Designing a minibinder for a Panagrolaimus davidi metallopeptidase domain

How does a small protein grip a patch of loops and helix where oily side chains, charged groups and exposed backbone lie side by side? Burying nonpolar surface is favorable, but a polar group that gives up its water needs a new partner. That is the problem posed by this site on a peptidase metallopeptidase domain-containing protein from Panagrolaimus davidi, which a 74-residue minibinder meets with the strands of a sheet. Nothing here is measured: all structures and outcomes come from computer prediction.

Target sequence: MAEPRCGASDIQEIVDLNYIPWTNENISYAIEKTFSLNMPISEVRQVIRESLDLWSKYIPRNFIEIDNFDAADIKISSQNNFDKNEVANANSKGTLVFDKKLKWKRYKIGETEIPDTLDILAVTVHEIGHILGLKHLSTQETNMKPNFYHFFDLNNVYIQPFIFAADIQSIQSIYGEKKN

Starting binder: MELPEGFKAFSVFENKKTGILYISALYKDEDGNLIDIRLAYSLKTKKIVYRKAGDVPEEVIEDAIESAKEIQEQ

Backbone model:
């Protein structure tokens, strides 16, 4: 059985070294009103906020939820049936889509991994990386692995996502450092 | 907080229940090589529980651990 993966392409593209996906300090996001996963929308909203906060700690960008989906910079939705083993997909034009048929779970620190569940926080952190302009990596400790980082320790106990140093360097190379 | 010499990026997470610091760092050696450092350090036993750091001097590992402790004390 193939491991879950992000739907974004692994193909390396020519990068415009002067291209910054998000030039405004404040970046809006909205969750589609028909958004539906196997968990309460209030939990999804918390996961989105937490994931954005992790990234915003390192760059001079703020994320602000708004009600008007069509006006939002980042548009978050869910849909049925991705390709084969793909579970989510995002791009630097601001779309983030989850596969609504899968068993999503918001793990808490200390919980033991449950088979056939997907760590929604780890996936969301990864997908926000794509929105911010990051590509897949598979040769370093990184949030941007195509199959997602596995945030459980050697005893199979959850330790919660954080932003890896390689990803901090990558995101800051695009946006600069956060001003204190 | 200023990073120790050679460190280009640094991230730490503490599991308060277990007392383990999870450390992610990028270190640039004198030859310009970027080395990806991952450590898990127990505050309770004062030992490294997990180490993936390539071939860096022990002083670099010690600097990473001390920096992680300082960050968590804030």
């Amino acid at each position: 059985m193939a491991e879950p993966r992000c739907g974004a392409s692994d193909i390396q593209e020519i990068v415009d070294l002067n291209y910054i996906p998000w030039t405004n300090e404040n970046i809006s996001y909205a969750i589609e009103k028909t958004f539906s996963l196997n968990m309460p929308i209030s939990e999804v909203r918390q996961v989105i906020r937490e994931s954005l906060d992790l990234w915003s700690k390192y760059i001079p960008r703020n994320f602000i939820e708004i009600d008007n989906f069509d006006a939002a910079d980042i548009k978050i939705s869910s849909q049925n049936n991705f390709d084969k083993n793909e579970v989510a997909n995002a791009n630097s034009k601001g779309t983030l889509v989850f596969d609504k048929k899968l068993k999503w779970k918001r793990y808490k620190i200390g919980e033991t991994e449950i088979p056939d569940t997907l760590d929604i926080l780890a996936v969301t952190v990864h997908e926000i990386g794509h929105i911010l302009g990051l590509k897949h990596l598979s040769t370093q400790e990184t949030n941007m692995k195509p199959n997602f980082y596995h945030f459980f320790d050697l005893n199979n106990v959850y330790i919660q996502p954080f932003i890896f140093a390689a990803d901090i360097q990558s995101i800051q190379s695009i946006y600069g450092e956060k001003k204190n | 907080m200023e990073l120790p010499e050679g460190f280009k990026a640094f991230s730490v997470f503490e599991n308060k229940k277990t007392g383990i610091l999870y450390i992610s760092a990028l270190y640039k050696d004198e030859d310009g090589n970027l080395i990806d450092i991952r450590l898990a350090y127990s505050l309770k036993t004062k030992k490294i529980v997990y180490r993936k750091a390539g071939d860096v001097p022990e002083e670099v590992i010690e600097d990473a651990i001390e920096s992680a402790k300082e960050i968590q004390e804030q």

Each candidate is made from the running best and compared with it. Mutations are always in the binder.

1. Binder S11, on strand 1, hydrogen-bonds to the backbone of target I163. Is S11K predicted to raise, lower or preserve binding? It lowers it sharply, and the starting design stays. The model finds no convincing placement for this binder. A long, charged lysine probably cannot fit where a small hydroxyl reaches the target's main chain.

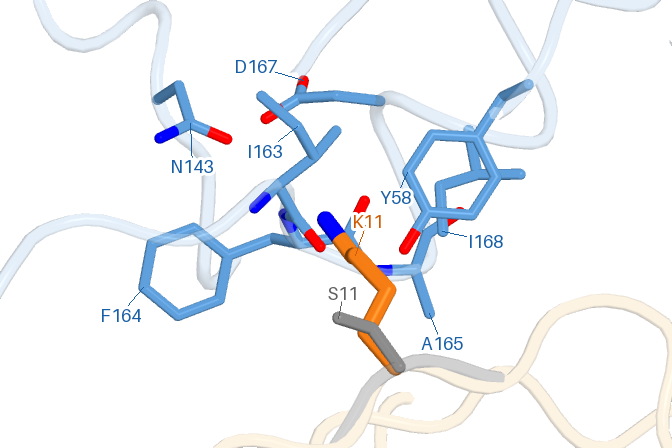
S11K laid onto the earlier design's pose near target I163, F164 and A165, with the old side chain gray, the new one orange and target residues blue. Each close-up shows one of several predicted models, with close polar atoms joined by dashes; a bond that most other predictions lack is treated as absent in the text.

2. Binder F13, also on strand 1, rests against target I109, Q160 and F162. What is your call on F13M: keep, cut or indifferent? Keep; predicted binding improves, and this becomes the running best. Methionine retains Q160 and F162 and trades I109 for I159. Its flexible, nonpolar chain may follow this loop surface better than a rigid ring.

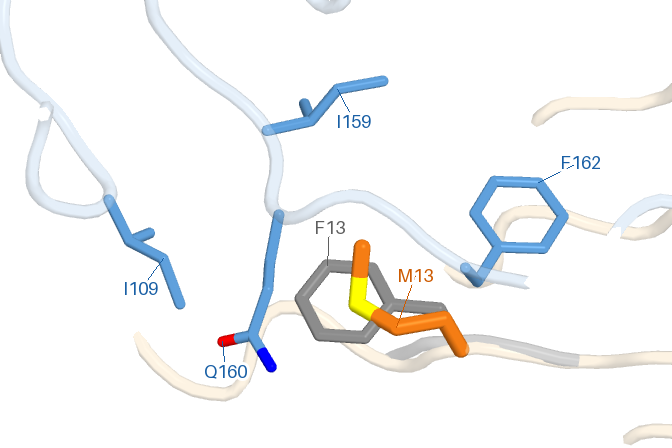
F13M with target I109, I159, Q160 and F162.

3. On strand 2, binder L26 lies against Q169 in a target helix. Can you tell whether L26A improves or worsens modelled binding? It worsens it greatly and is dropped. No reliable complex emerges, perhaps because a lone methyl group cannot cover the helix surface that leucine reaches.

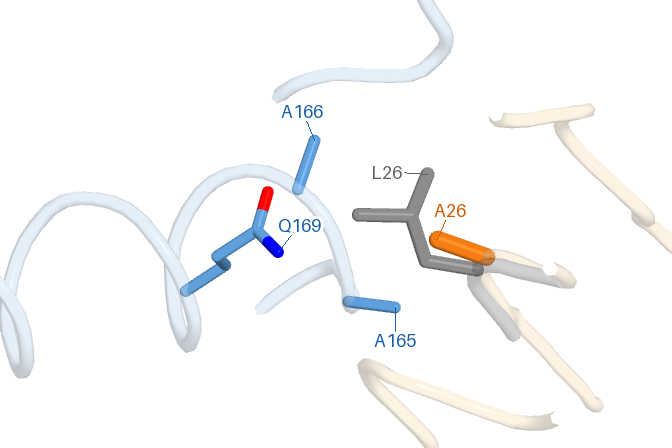
L26A laid onto the earlier design's pose beside target A165, A166 and Q169.

4. Binder Y22, on strand 2, leans on target I159 and F162, while K52, on strand 4, forms a salt bridge with target E141. Is a candidate with Y22V and K52N likely to gain or lose affinity? It is predicted to lose a great deal, and is discarded. Its position on the target becomes uncertain. An aromatic ring and a positive charge go together, so we cannot apportion the blame from this pair.

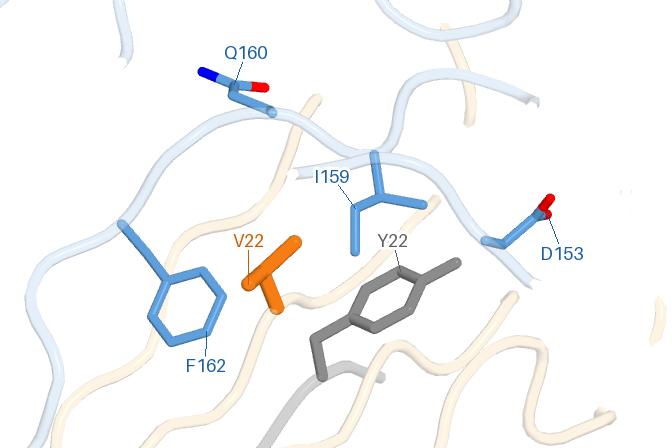
Y22V with target D153, I159, Q160 and F162.

5. Binder P4, in a loop, has no consistent target contact, and F10, on strand 1, only grazes target A165 and I168. Do P4R and F10M together raise, lower or preserve predicted binding? They raise it, and both enter the running best. R4 still has no regular partner and M10 grazes the same residues. The contacts do not explain the gain, and neither mutation can claim it alone.

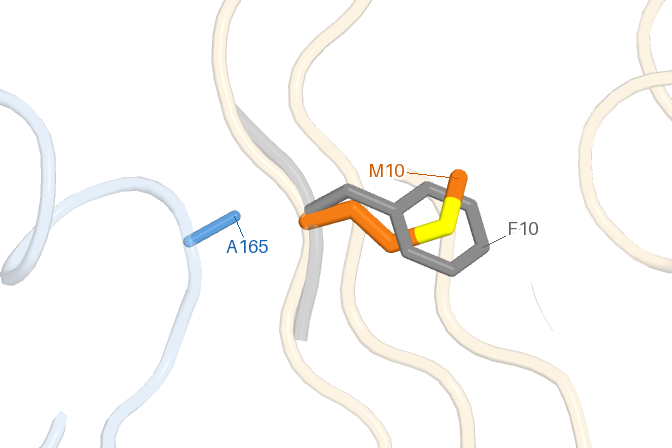
F10M beside target A165.

6. In the running best, binder M13 now sits mainly against target F162. Would you keep the reversal M13F, cut it, or be indifferent? Cut; computed binding worsens, and methionine stays. The ring recovers I109 and Q160 alongside F162, but binder Y22 loses its packing with F162. The two binder rings may compete for room, so a residue that touches more can still serve the interface less well.

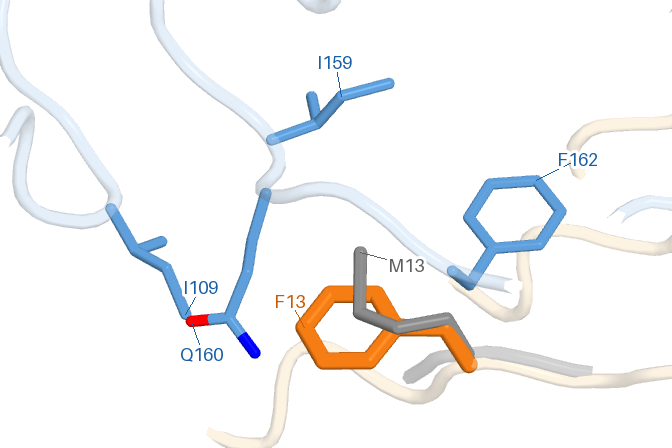
M13F with target I109, I159, Q160 and F162.

7. Binder Y22 covers target I159 and F162. Does Y22V by itself improve or worsen predicted binding? It worsens it greatly, so tyrosine remains. Valine still meets F162 but not I159, and binder R38 no longer nestles against target E141. A large side chain seems necessary to span this nonpolar patch, and its loss could be enough to explain candidate 4.

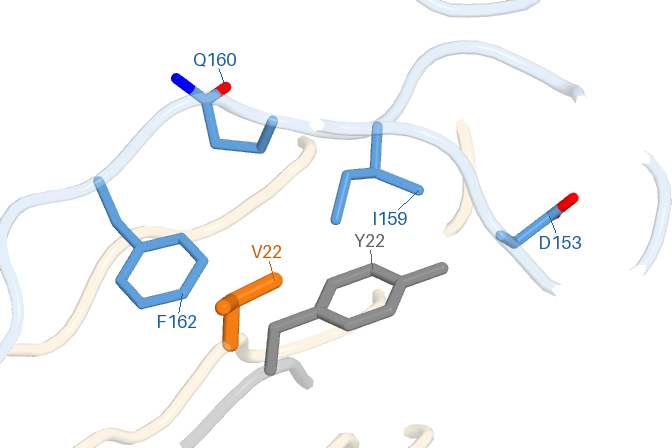
Y22V with target D153, I159, Q160 and F162.

8. Binder A40, on strand 3, makes no lasting contact with the target. Should we expect A40V to gain or lose affinity? It gains in the prediction and joins the running best. Valine makes no lasting contact either, so the interface offers no explanation. Branched residues like valine favor strands, and it may steady the binder's sheet.

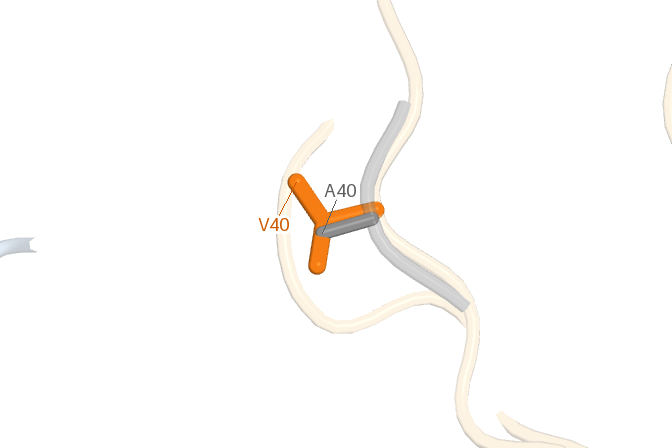
A40V, with no target residue close enough to be drawn.

9. Binder K8, on strand 1, just brushes target Q169. Will K8Q raise, lower or preserve modelled binding? It roughly preserves it, and the running best keeps lysine. Glutamine brushes Q169 in the same way, which suggests that the charge at this fringe position matters little.

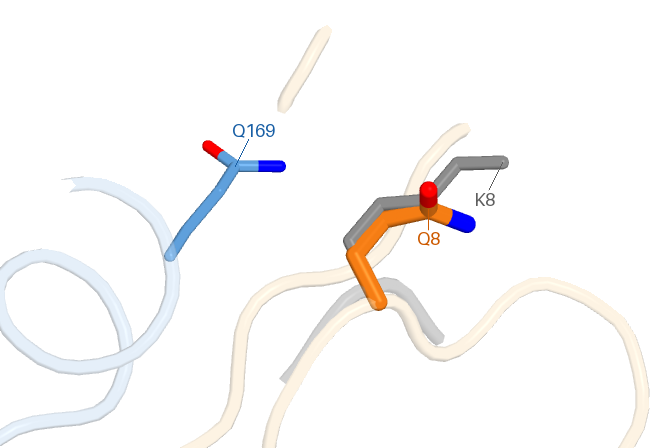
K8Q beside target Q169.

10. Binder M10 skims target A165 and I168, and D36, on strand 3, hydrogen-bonds to the backbone of target E141. Keep, cut or indifferent for M10L with D36H? Cut; predicted binding falls steeply. L10 skims the same residues, while H36 loses the hydrogen bond and only lightly touches E141 and A166. That lost bond is the likelier cause, although the pairing leaves it unproven.

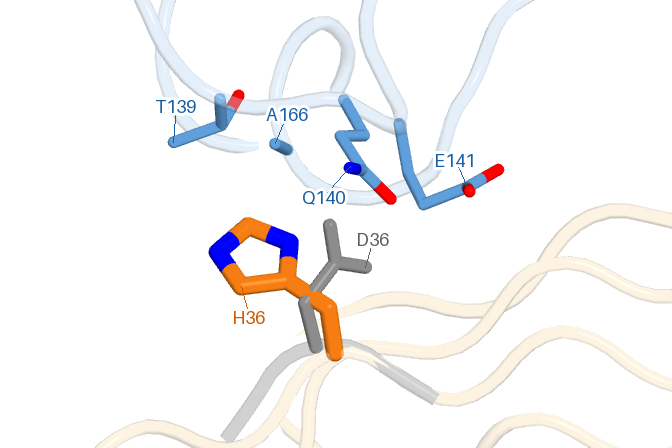
D36H with target T139, Q140, E141 and A166.

11. Take binder D36 alone, with its bond to the target's E141 backbone. Is D36P predicted to improve or worsen binding? It worsens it and is set aside. Proline has no stable target contact, binder R38 comes off target F164, and binder K52 loses its salt bridge with E141. Aspartate may help position these neighbors, though proline could also distort the strand.

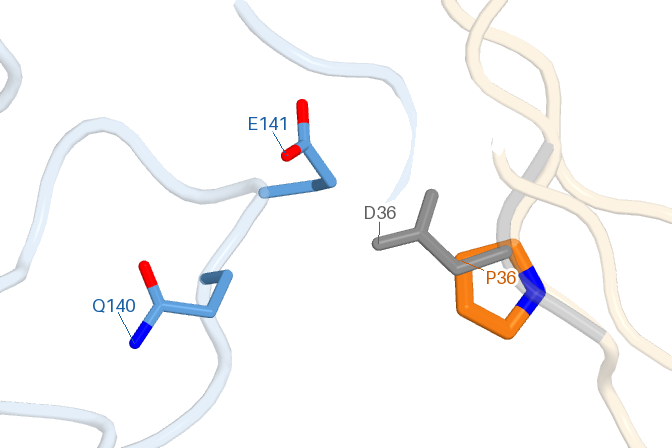
D36P near target Q140 and E141.

12. Binder K52 pairs its positive charge with target E141. Is K52L likely to gain or lose affinity? It is predicted to lose, so lysine stays. Leucine still lies against E141 but cannot form a salt bridge. Nonpolar contact appears a poor substitute for an opposite charge beside a carboxylate.

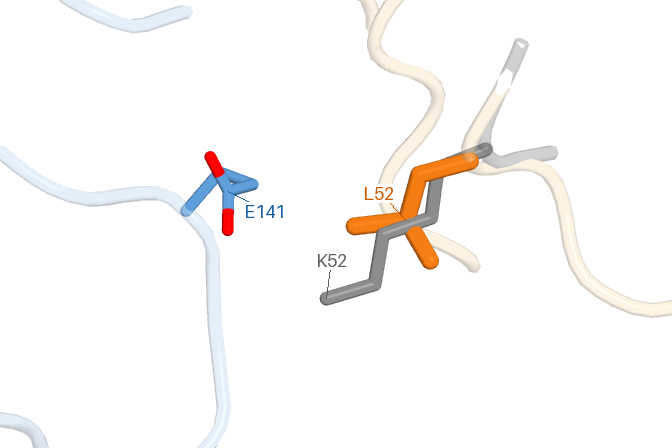
K52L beside target E141.

13. Binder S24, on strand 2, tucks against target F164 and hydrogen-bonds to the backbone of A165. Does S24A raise, lower or preserve computed binding? It lowers it drastically and is rejected. The model cannot settle on a bound arrangement. Since alanine is serine without the hydroxyl, the backbone bond is probably a key anchor.

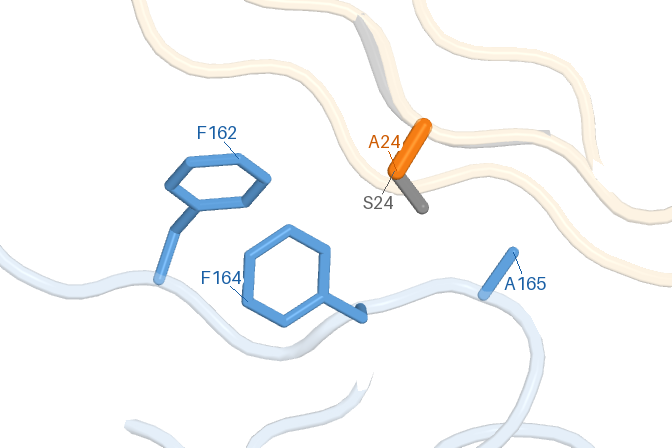
S24A laid onto the earlier design's pose near target F162, F164 and A165.

14. Binder K8 sits at the margin of target Q169, and D36 bonds to the E141 backbone. What is your call on K8L with D36N? Cut; predicted binding is far weaker. L8 remains marginal, N36 merely grazes E141 and A166, and binder R38 loses its packing with target F164. Asparagine has aspartate's shape without its charge, which may be what this bond needs, but K8L could share the blame.

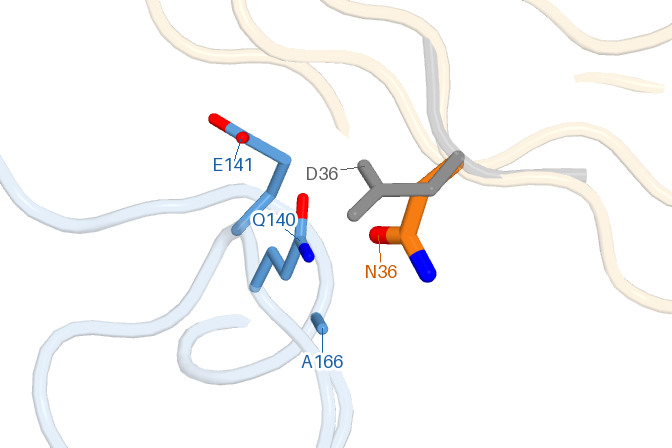
D36N with target Q140, E141 and A166.

15. Suppose binder D36, the partner of the target's E141 backbone, keeps its charge but grows longer. Does D36E improve or worsen modelled binding? It worsens it, and aspartate stays. Glutamate makes only glancing contact with Q140, E141 and A166, without the hydrogen bond. Charge alone seems insufficient; the carboxylate probably has to sit at aspartate's distance from the strand.

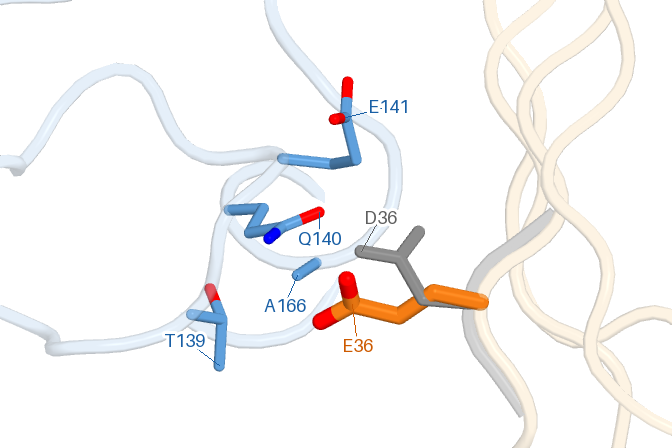
D36E with target T139, Q140, E141 and A166.

16. Binder L26 presses on target Q169, which L34, on strand 3, only just reaches. Would you expect L26W with L34Y to gain or lose affinity? The prediction is a loss, and neither is kept. Tryptophan spreads over Q140, A165, A166 and Q169, while Y34 has no persistent contact. The broader footprint does not explain the decline; crowding is possible, and either mutation could be responsible.

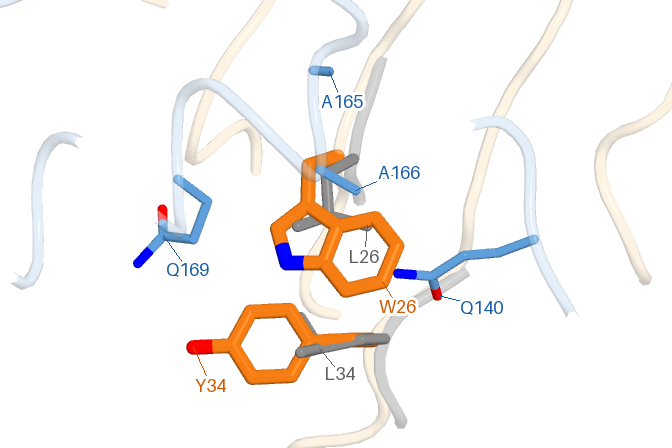
L26W and L34Y with target Q140, A165, A166 and Q169.

17. Binder L26 still rests on the target helix at Q169. Is L26K predicted to raise, lower or preserve binding? It lowers it severely, so leucine remains. No dependable binding geometry appears. Lysine has ample length but brings a charge that is costly to bury. Together with the alanine and tryptophan candidates, this suggests a preference for a medium-sized nonpolar side chain.

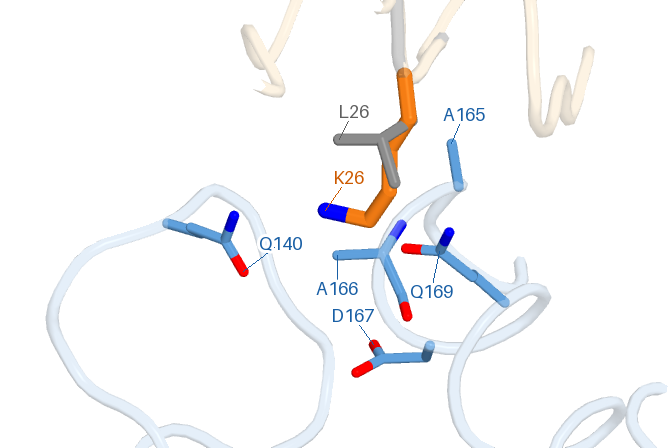
L26K laid onto the earlier design's pose near target Q140, A165, A166 and Q169.

18. Binder A25, on strand 2, makes faint contact with target A165. Keep, cut or indifferent for A25I? Cut; predicted binding drops a long way. Isoleucine's contact is equally faint, so the contacts do not account for the loss. Neighboring strand residues point in opposite directions, and added bulk here may disturb the binder's core and shift S24 and L26.

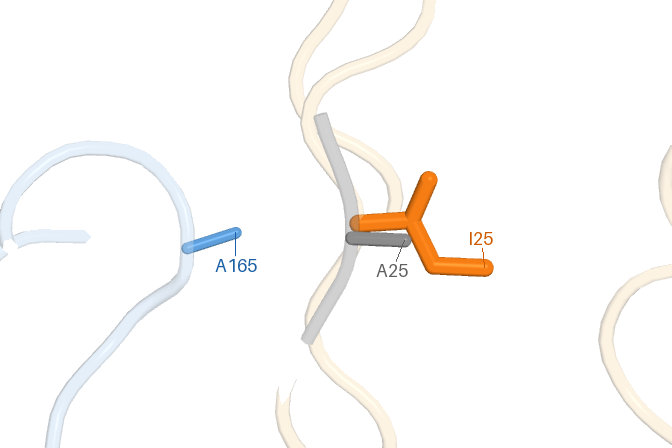
A25I beside target A165.

The best design overall is candidate 8, which carries P4R, F10M, F13M and A40V. It is predicted to bind far better than the start, and its interface is modelled with confidence.

Final binder: MELREGFKAMSVMENKKTGILYISALYKDEDGNLIDIRLVYSLKTKKIVYRKAGDVPEEVIEDAIESAKEIQEQ

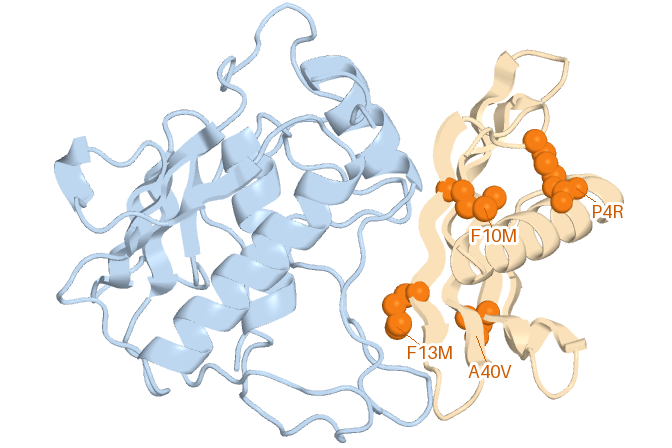
The whole final complex, with the target pale blue, the binder pale orange and side chains that differ from the start as orange spheres.

What, then, does this target want? The predictions favor short polar side chains that reach its exposed backbone: serine at binder 11 for target I163, serine at 24 for A165, and aspartate at 36 for E141. They favor positive charge around E141, supplied by K52 and by R38, which also lies against F164 but is never varied here. Over the target's I159 and F162, they favor a large tyrosine at 22 beside a flexible methionine at 13. Along the helix, leucine at 26 suits Q169, and the untested A9 fits against A165 and I168.

The predictions argue against lengthening the backbone-binding residues or removing their bonding groups, shrinking 22, putting a small or charged residue at 26, making 52 nonpolar, or adding bulk at 25. They favor leaving those positions intact and exploring the ones with little direct contact, where valine at 40 and the pairing of arginine at 4 with methionine at 10 bring computed gains.